Scientist: The target is gluconokinase from Cytophagia. Its site is a patch of helices with neighbouring strands and loops, and the binder is a 75-residue miniprotein.

Target sequence: MSKKRLIIVMGISGSGKSTIGKLLSDRIGIPFLDADDFHPSENIKKMSRGTPLDDDDRWPWLGAIVEYVLQSHRDSFVLACSALKESYRDYLNQRLDNQYVYLKLTYEEGVARLSSRENHFMPASLVKSQLNTLEEPKDAVTFNAKQSPTEIISLATEHFADFI

Starting binder: MLNFDIEDPELKELAQERAEEFLEERGLSEDDVEAVVYEKKPMNAGDHRDLMFMIQLKLKNGEKLHLFFIKELPQ

Co-folded model of the target and the binder:
């Protein structure tokens, strides 16, 4: 049986993963998933207390995503997922057939996006922490996050035409 | 029997069956389990609706195992 397939829109918080992911999903006609919806309640409680997740917290989260995709009757999904470490991407790649869209956001751009939002729970320290965690992918289709969504979607759709 | 606090008896039976299969595949049984924590989440993927079960089995030896399964919901 063929592996199930993901187009993973990755990047730090504020890069536009969900926005781009939903638009891409609508354009190419495959369903959208948000990785944050798969966190066990223990992870949500830990984050709500301000405690960072460690890798042991993240394996059940990634496992939930994989199992949902494997057990679904659908063969392909667009997934919005930070996927900041290569080890997380390797976990997914060993189990599913994945391609990556990387939305690149600089520190200055991340901070600017925080100041334009009403949600002030994403401070500049979060931007820096996420950029320090990020291991940039080598095999992703990369866009600058400040490119227009229309441009990103048009180019991504053309790139993935044979994958789907 | 594992203690799933699930009101719907069909879903309770499904959770029990899936947990027993999961344990058996690993050479374990219900006797190895100290506690069960579970949660369920509605998931939407396009037109399709699913109920996702996220189960944590806490073993008597201190290990935690995670099991996930899906039940399709009527449209």
């Amino acid at each position: 049986m063929s592996k199930k397939r993901l187009i993973i829109v990755m990047g730090i918080s504020g890069s536009g993963k969900s926005t781009i992911g939903k638009l891409l999903s609508d354009r190419i006609g495959i369903p959208f998933l948000d990785a944050d919806d798969f966190h066990p309640s223990e992870n949500i409680k830990k984050m709500s207390r301000g405690t960072p997740l460690d890798d042991d917290d993240r394996w059940p989260w990634l496992g939930a995503i994989v199992e949902y995709v494997l057990q679904s009757h659908r063969d392909s999904f667009v997934l919005a997922c930070s996927a900041l470490k290569e080890s997380y991407r390797d976990y997914l790649n060993q189990r599913l057939d994945n391609q990556y869209v990387y939305l690149k956001l600089t520190y200055e751009e991340g901070v600017a996006r925080l100041s334009s939002r009403e949600n002030h729970f994403m401070p500049a320290s979060l931007v820096k922490s996420q950029l320090n965690t990020l291991e940039e992918p080598k095999d992703a289709v990369t866009f600058n996050a400040k490119q227009s969504p229309t441009e990103i979607i048009s180019l991504a759709t053309e790139h993935f035409a044979d994958f789907i | 029997m594992l203690n799933f606090d699930i009101e719907d008896p069909e879903l309770k039976e499904l959770a029990q069956e899936r947990a027993e299969e999961f344990l058996e595949e690993r050479g374990l049984s219900e006797d190895d389990v100290e506690a069960v924590v579970y949660e369920k989440k509605p998931m939407n993927a396009g037109d399709h609706r699913d109920l996702m079960f996220m189960i944590q089995l806490k073993l008597k030896n201190g290990e935690k195992l995670h099991l996930f399964f899906i039940k399709e919901l009527p449209q």

Colleague: All structures and binding effects here come from a prediction model, not from laboratory measurements.

Scientist: Binder Lys41 hydrogen-bonds to the backbone of target Asp37 and His39, and binder His48 to target His73. True or false: K41A+H48F would outperform the starting design.

Colleague: False, it is predicted to do far worse, with no reliable pose. Both replacements remove hydrogen-bonding side chains, but their effects can't be separated.

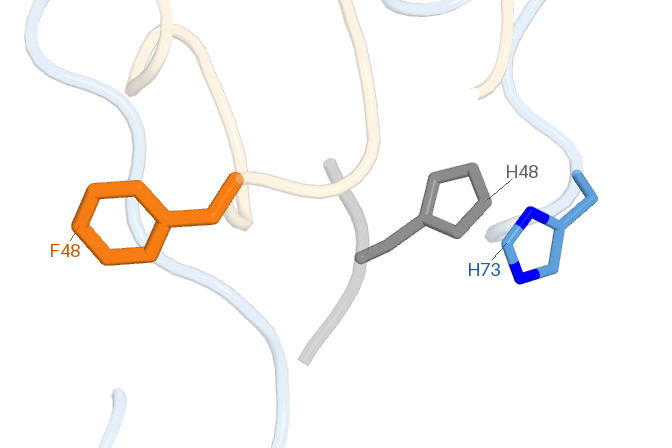
H48F overlaid on the earlier pose, with the old side chain gray, the new one orange and target His73 blue. Here and below, any dashes link polar atoms that lie close in one sampled model; the description keeps to bonds found in a majority of the models.

Scientist: Binder His66, on the third strand, rests against target Pro60. Does H66V improve the design?

Colleague: It appears not; predicted binding worsens sharply. No convincing complex emerges, perhaps because valine is too short to cover the proline ring.

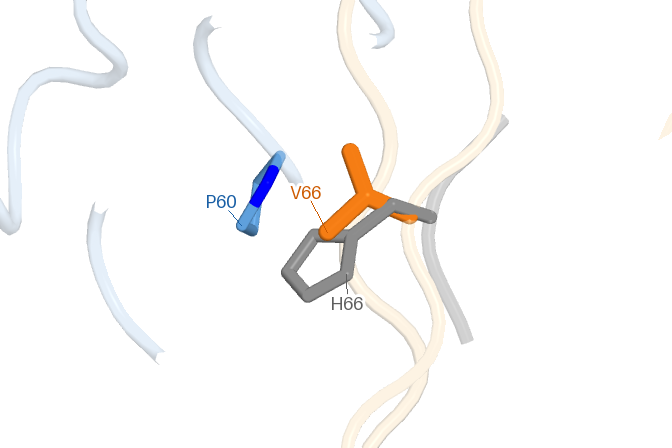
H66V beside target Pro60.

Scientist: Binder Met54, on the second strand, contacts target Phe38 and Pro40. Is M54L predicted to bind better?

Colleague: No, worse. Leucine keeps only target Pro40, probably lacking the reach to span both rings.

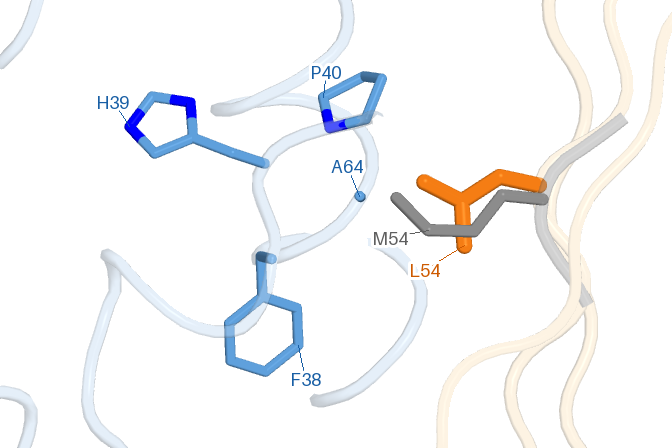
M54L with target Phe38, His39, Pro40 and Ala64.

Scientist: Binder loop residue Gly46 grazes target Pro31, while binder Phe68 lies across target Pro60, Gly63, Ala64 and Glu67. Does G46L+F68W make a better or a worse binder?

Colleague: A far worse one, as modelled. Yet leucine settles against target Pro31, tryptophan keeps phenylalanine's contacts, and binder Asp47 gains a salt bridge to target Arg74. The contacts don't explain the drop.

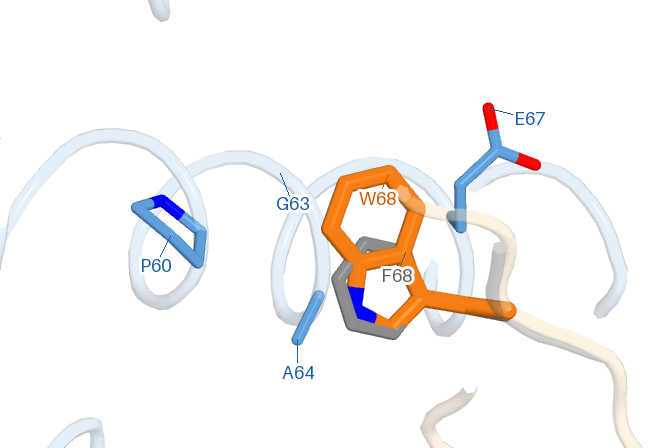
F68W with target Pro60, Gly63, Ala64 and Glu67.

Scientist: Binder His48, on the second strand, leans on target His73 and hydrogen-bonds to it. True or false: H48E would beat the starting design.

Colleague: True, it is predicted to bind better and becomes the best design so far. Glutamate hydrogen-bonds to target Ser72 and His73, including the latter's backbone. Its carboxylate probably suits this loop's hydrogen-bond donors.

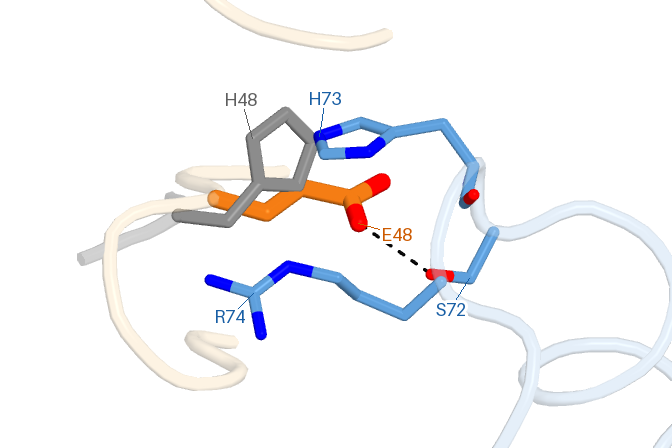
H48E with target Ser72, His73 and Arg74.

Scientist: With Glu48 holding target Ser72 and His73, is the binder improved by E48R?

Colleague: Apparently not; computed binding falls steeply. Arginine only brushes those residues, and binder Ala45 loses target Pro31 and Phe77. A long, positive donor seems a poor substitute for an acceptor near target Arg74.

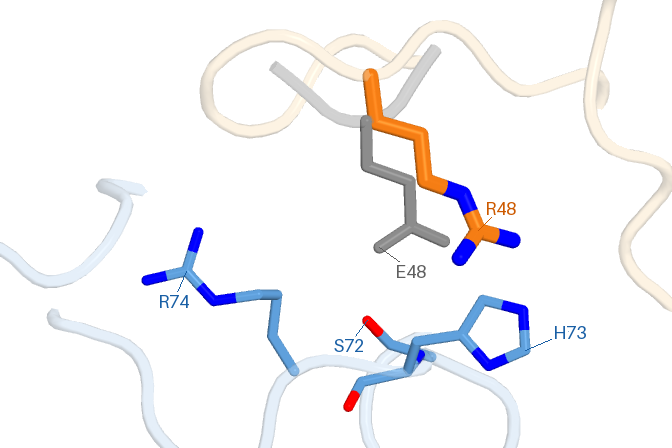
E48R with target Ser72, His73 and Arg74.

Scientist: Binder Asp50, on the second strand, touches and hydrogen-bonds to target Tyr68. Is the D50N mutant predicted to be the better binder?

Colleague: No, far worse, and its placement is uncertain. Asparagine keeps the size and removes the charge, but no contacts are available to explain the loss.

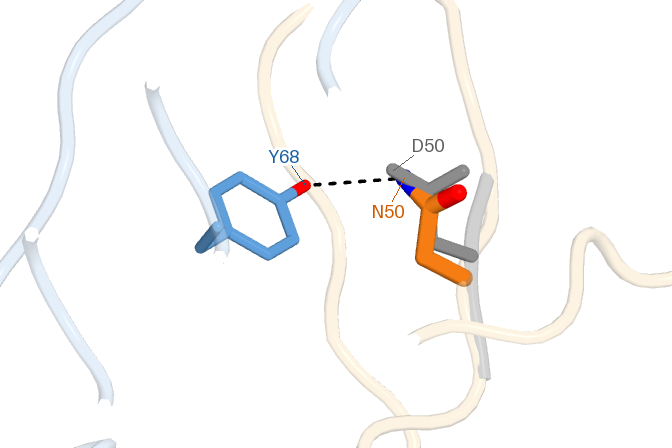
D50N beside target Tyr68.

Scientist: Binder Tyr38, on the first strand, has no stable target contact, while binder Asp50 bonds to target Tyr68. Does Y38S+D50N make the binder better or worse?

Colleague: Better, by prediction, so both mutations join H48E in the best design so far. Asparagine keeps the bond to target Tyr68, and binder Met43 adds one through its backbone. Binder Ala45 loses target Pro31, and binder Glu48 loses a bond to target His73. Since D50N alone does badly, Y38S makes the difference here. The serine has no lasting target contact, so it may act through the binder's own sheet.

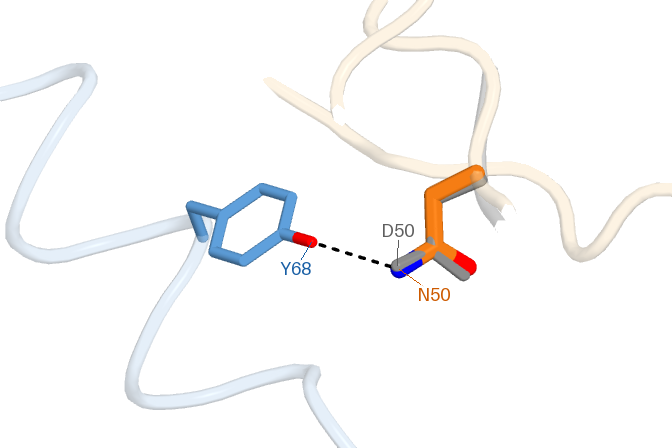
D50N, within Y38S+D50N, beside target Tyr68.

Scientist: Binder Lys41, on the first strand, bonds to the backbone of target Asp37 and His39. True or false: K41R would outperform the best design so far.

Colleague: False, it is expected to bind far worse, with no dependable pose. The charge is unchanged, so those backbone carbonyls may need lysine's compact tip.

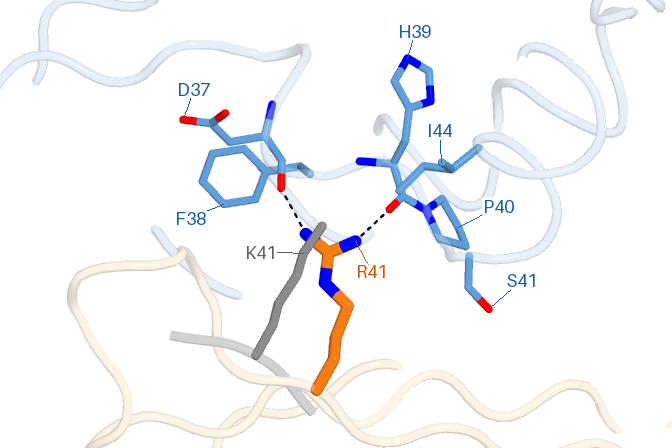
K41R with target Asp37, Phe38, His39 and their neighbours.

Scientist: On the same strand, binder Glu39 hydrogen-bonds to the side chain and backbone of target Ser41. Is E39R an improvement?

Colleague: It seems not; modelled binding is much poorer and the docking unresolved. Arginine probably can't replace glutamate as an acceptor for the serine's hydroxyl and backbone amide.

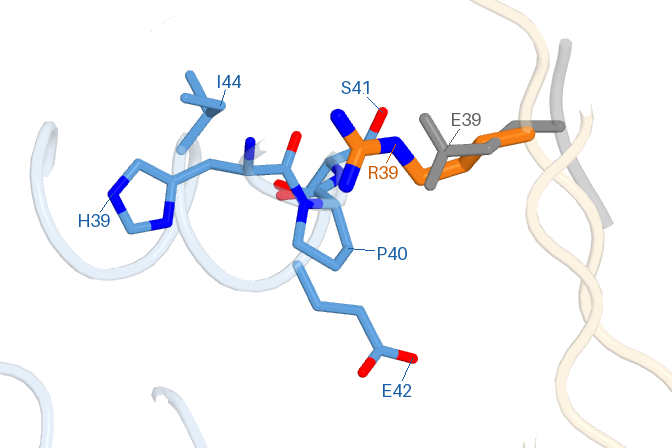
E39R overlaid on the earlier pose, near target Pro40, Ser41 and Glu42.

Scientist: Binder Gln16, in the first helix, makes no consistent target contact. Is Q16R predicted to bind better?

Colleague: No, about the same, so it isn't kept. Binder Ala45 gains a backbone hydrogen bond to target Tyr68, but the arginine stays clear of the interface, which probably explains the tie.

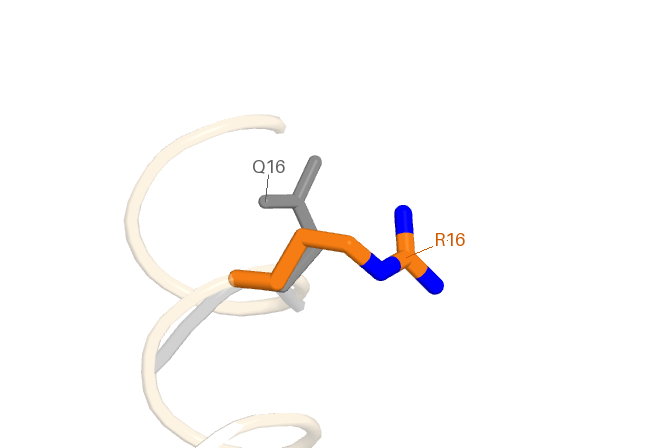
Q16R, with no target residue close enough to draw.

Scientist: Binder Ser29 sits in a loop without a steady target partner, and binder Lys41 holds the backbone of target Asp37 and His39. Which way does S29N+K41R move binding?

Colleague: Far downward in the prediction, leaving no trustworthy pose. K41R does that alone, so this says little about S29N.

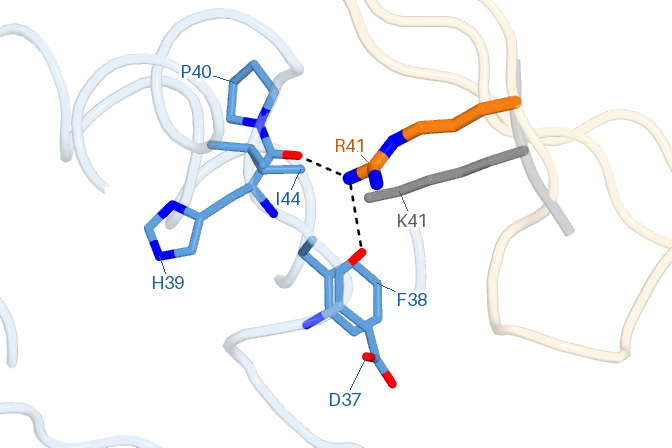
K41R, within S29N+K41R, near target Asp37, Phe38 and His39.

Scientist: Binder Ile70, on the third strand, presses against target Tyr68 and Gln71, and its backbone bonds to the latter. True or false: I70Q would bind better.

Colleague: False, it is predicted far worse and can't be placed reliably. A polar amide likely makes a poor replacement for branched hydrocarbon against the tyrosine ring.

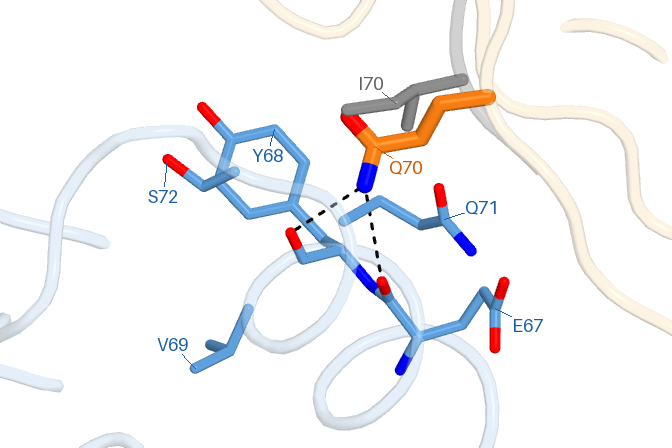
I70Q with target Tyr68, Gln71 and their neighbours.

Scientist: Binder Asn44, on the first strand, just skims target Leu33 and Tyr68. Does N44M help?

Colleague: It appears not; predicted binding is comparable, and asparagine stays. Methionine skims the same residues plus target Phe32, while binder Met43 loses its backbone bond to target Tyr68. The position seems too peripheral to bury much hydrophobic surface.

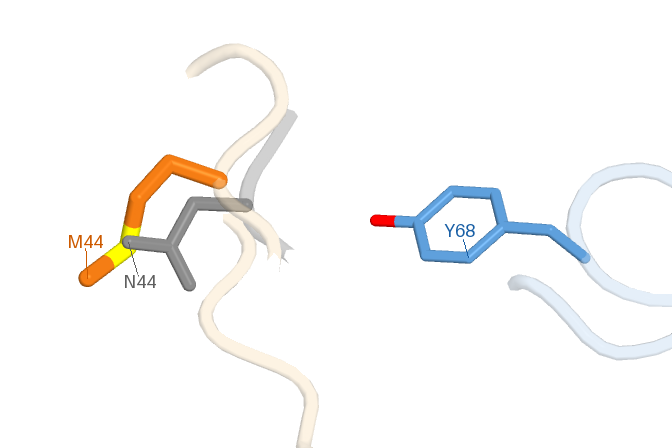
N44M beside target Tyr68.

Scientist: Binder Val36, on the first strand, has no regular target contact, and binder His66 covers target Pro60. Is V36T+H66Y predicted to be the better binder?

Colleague: No, far worse, without a settled pose. Tyrosine may be too bulky, or threonine may disturb the binder's sheet; this mutant can't tell us which.

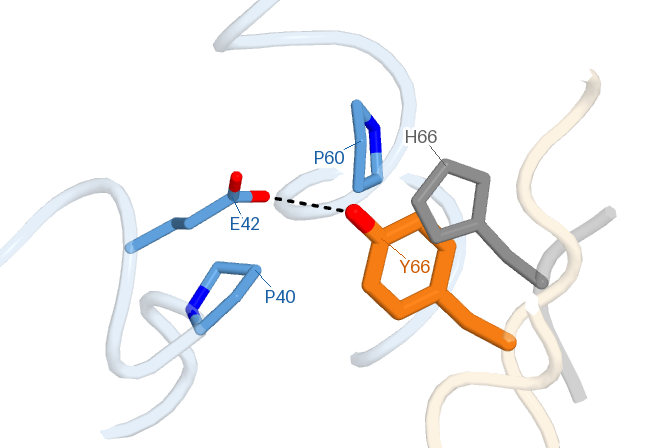
H66Y with target Pro40, Glu42 and Pro60.

Scientist: Binder Glu39 hydrogen-bonds to target Ser41. Would E39L give a better or a worse binder?

Colleague: A much worse one, as computed, with no clear binding position. Like arginine, leucine offers no side-chain acceptor, which suggests that this is what the serine needs.

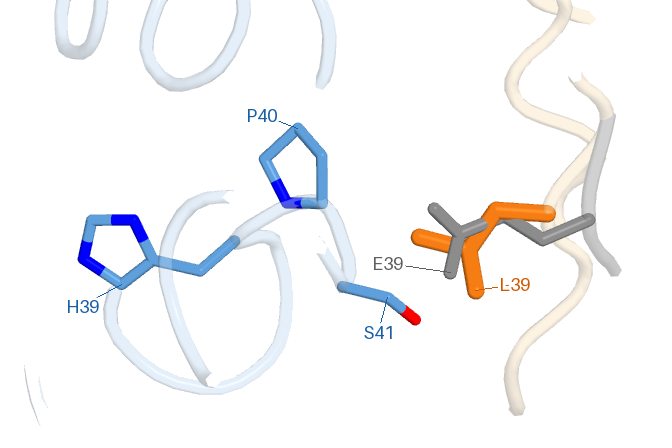
E39L overlaid on the earlier pose, near target His39, Pro40 and Ser41.

Scientist: Binder Met52, on the second strand, nestles among target Phe38, Ala64 and Tyr68, while binder Val36 has no firm target contact. True or false: V36T+M52L would beat the best design so far.

Colleague: False, predicted binding is far weaker. Threonine gains no steady contact, and leucine retains only target Phe38. Binder Met54 loses that same ring, and binder Met43 loses its backbone bond to target Tyr68. Leucine may underfill the space, though V36T could contribute.

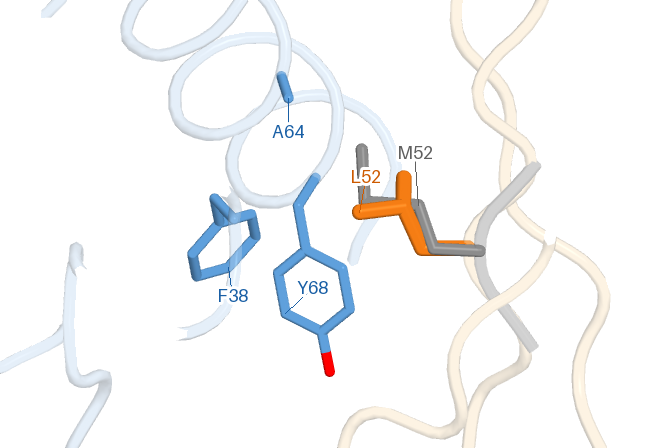
M52L with target Phe38, Ala64 and Tyr68.

Scientist: Binder Lys41 donates hydrogen bonds to the backbone of target Asp37 and His39. Is the design improved by K41F?

Colleague: It appears not; expected binding drops heavily. Phenylalanine lies against target Phe38 and Ala64 instead. Binder Met43 loses target Asp37 and its backbone bond to target Tyr68, and binder Ala45 loses target Phe77. Hydrophobic contact apparently can't repay the lost hydrogen bonds.

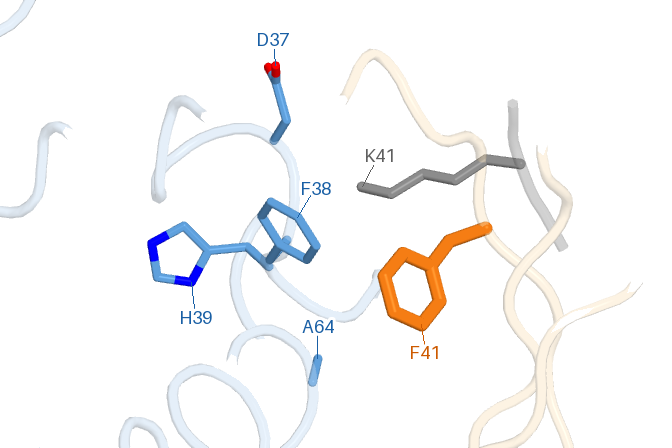
K41F with target Asp37, Phe38, His39 and Ala64.

Scientist: Which design is best overall?

Colleague: Y38S+H48E+D50N, which has a confidently modelled interface and is predicted to bind far better than the start.

Final binder: MLNFDIEDPELKELAQERAEEFLEERGLSEDDVEAVVSEKKPMNAGDERNLMFMIQLKLKNGEKLHLFFIKELPQ

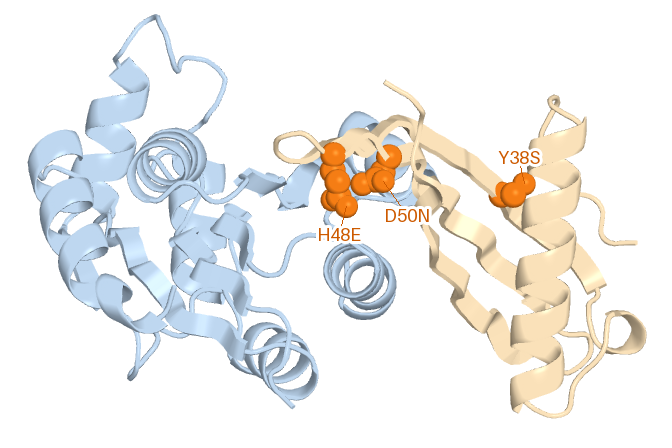
The final complex, with the target pale blue, the binder pale orange and the side chains changed by Y38S+H48E+D50N as orange spheres.

Scientist: What does this target want from a binder?

Colleague: The predictions favor a sheet with a hydrophobic centre. Long, flexible binder Met43, Met52 and Met54 surround target Phe38, binder Ile70 meets target Tyr68, and the rings of binder His66 and Phe68 cover target Pro60.

Around that centre, they favor specific hydrogen bonds: binder Lys41 as a donor to the backbone of target Asp37 and His39, binder Glu39 as an acceptor for target Ser41, and binder Glu48 for the target's Ser72 and His73 loop. Binder Asn50 bonds to target Tyr68, but is favored only alongside binder Ser38.

On the binder, they argue against arginine at 39, 41 or 48, hydrophobic replacements at 39 or 41, shorter branched side chains at 54 or 66, and glutamine at 70. Even conservative swaps can be costly, and extra contacts alone don't ensure better predicted binding.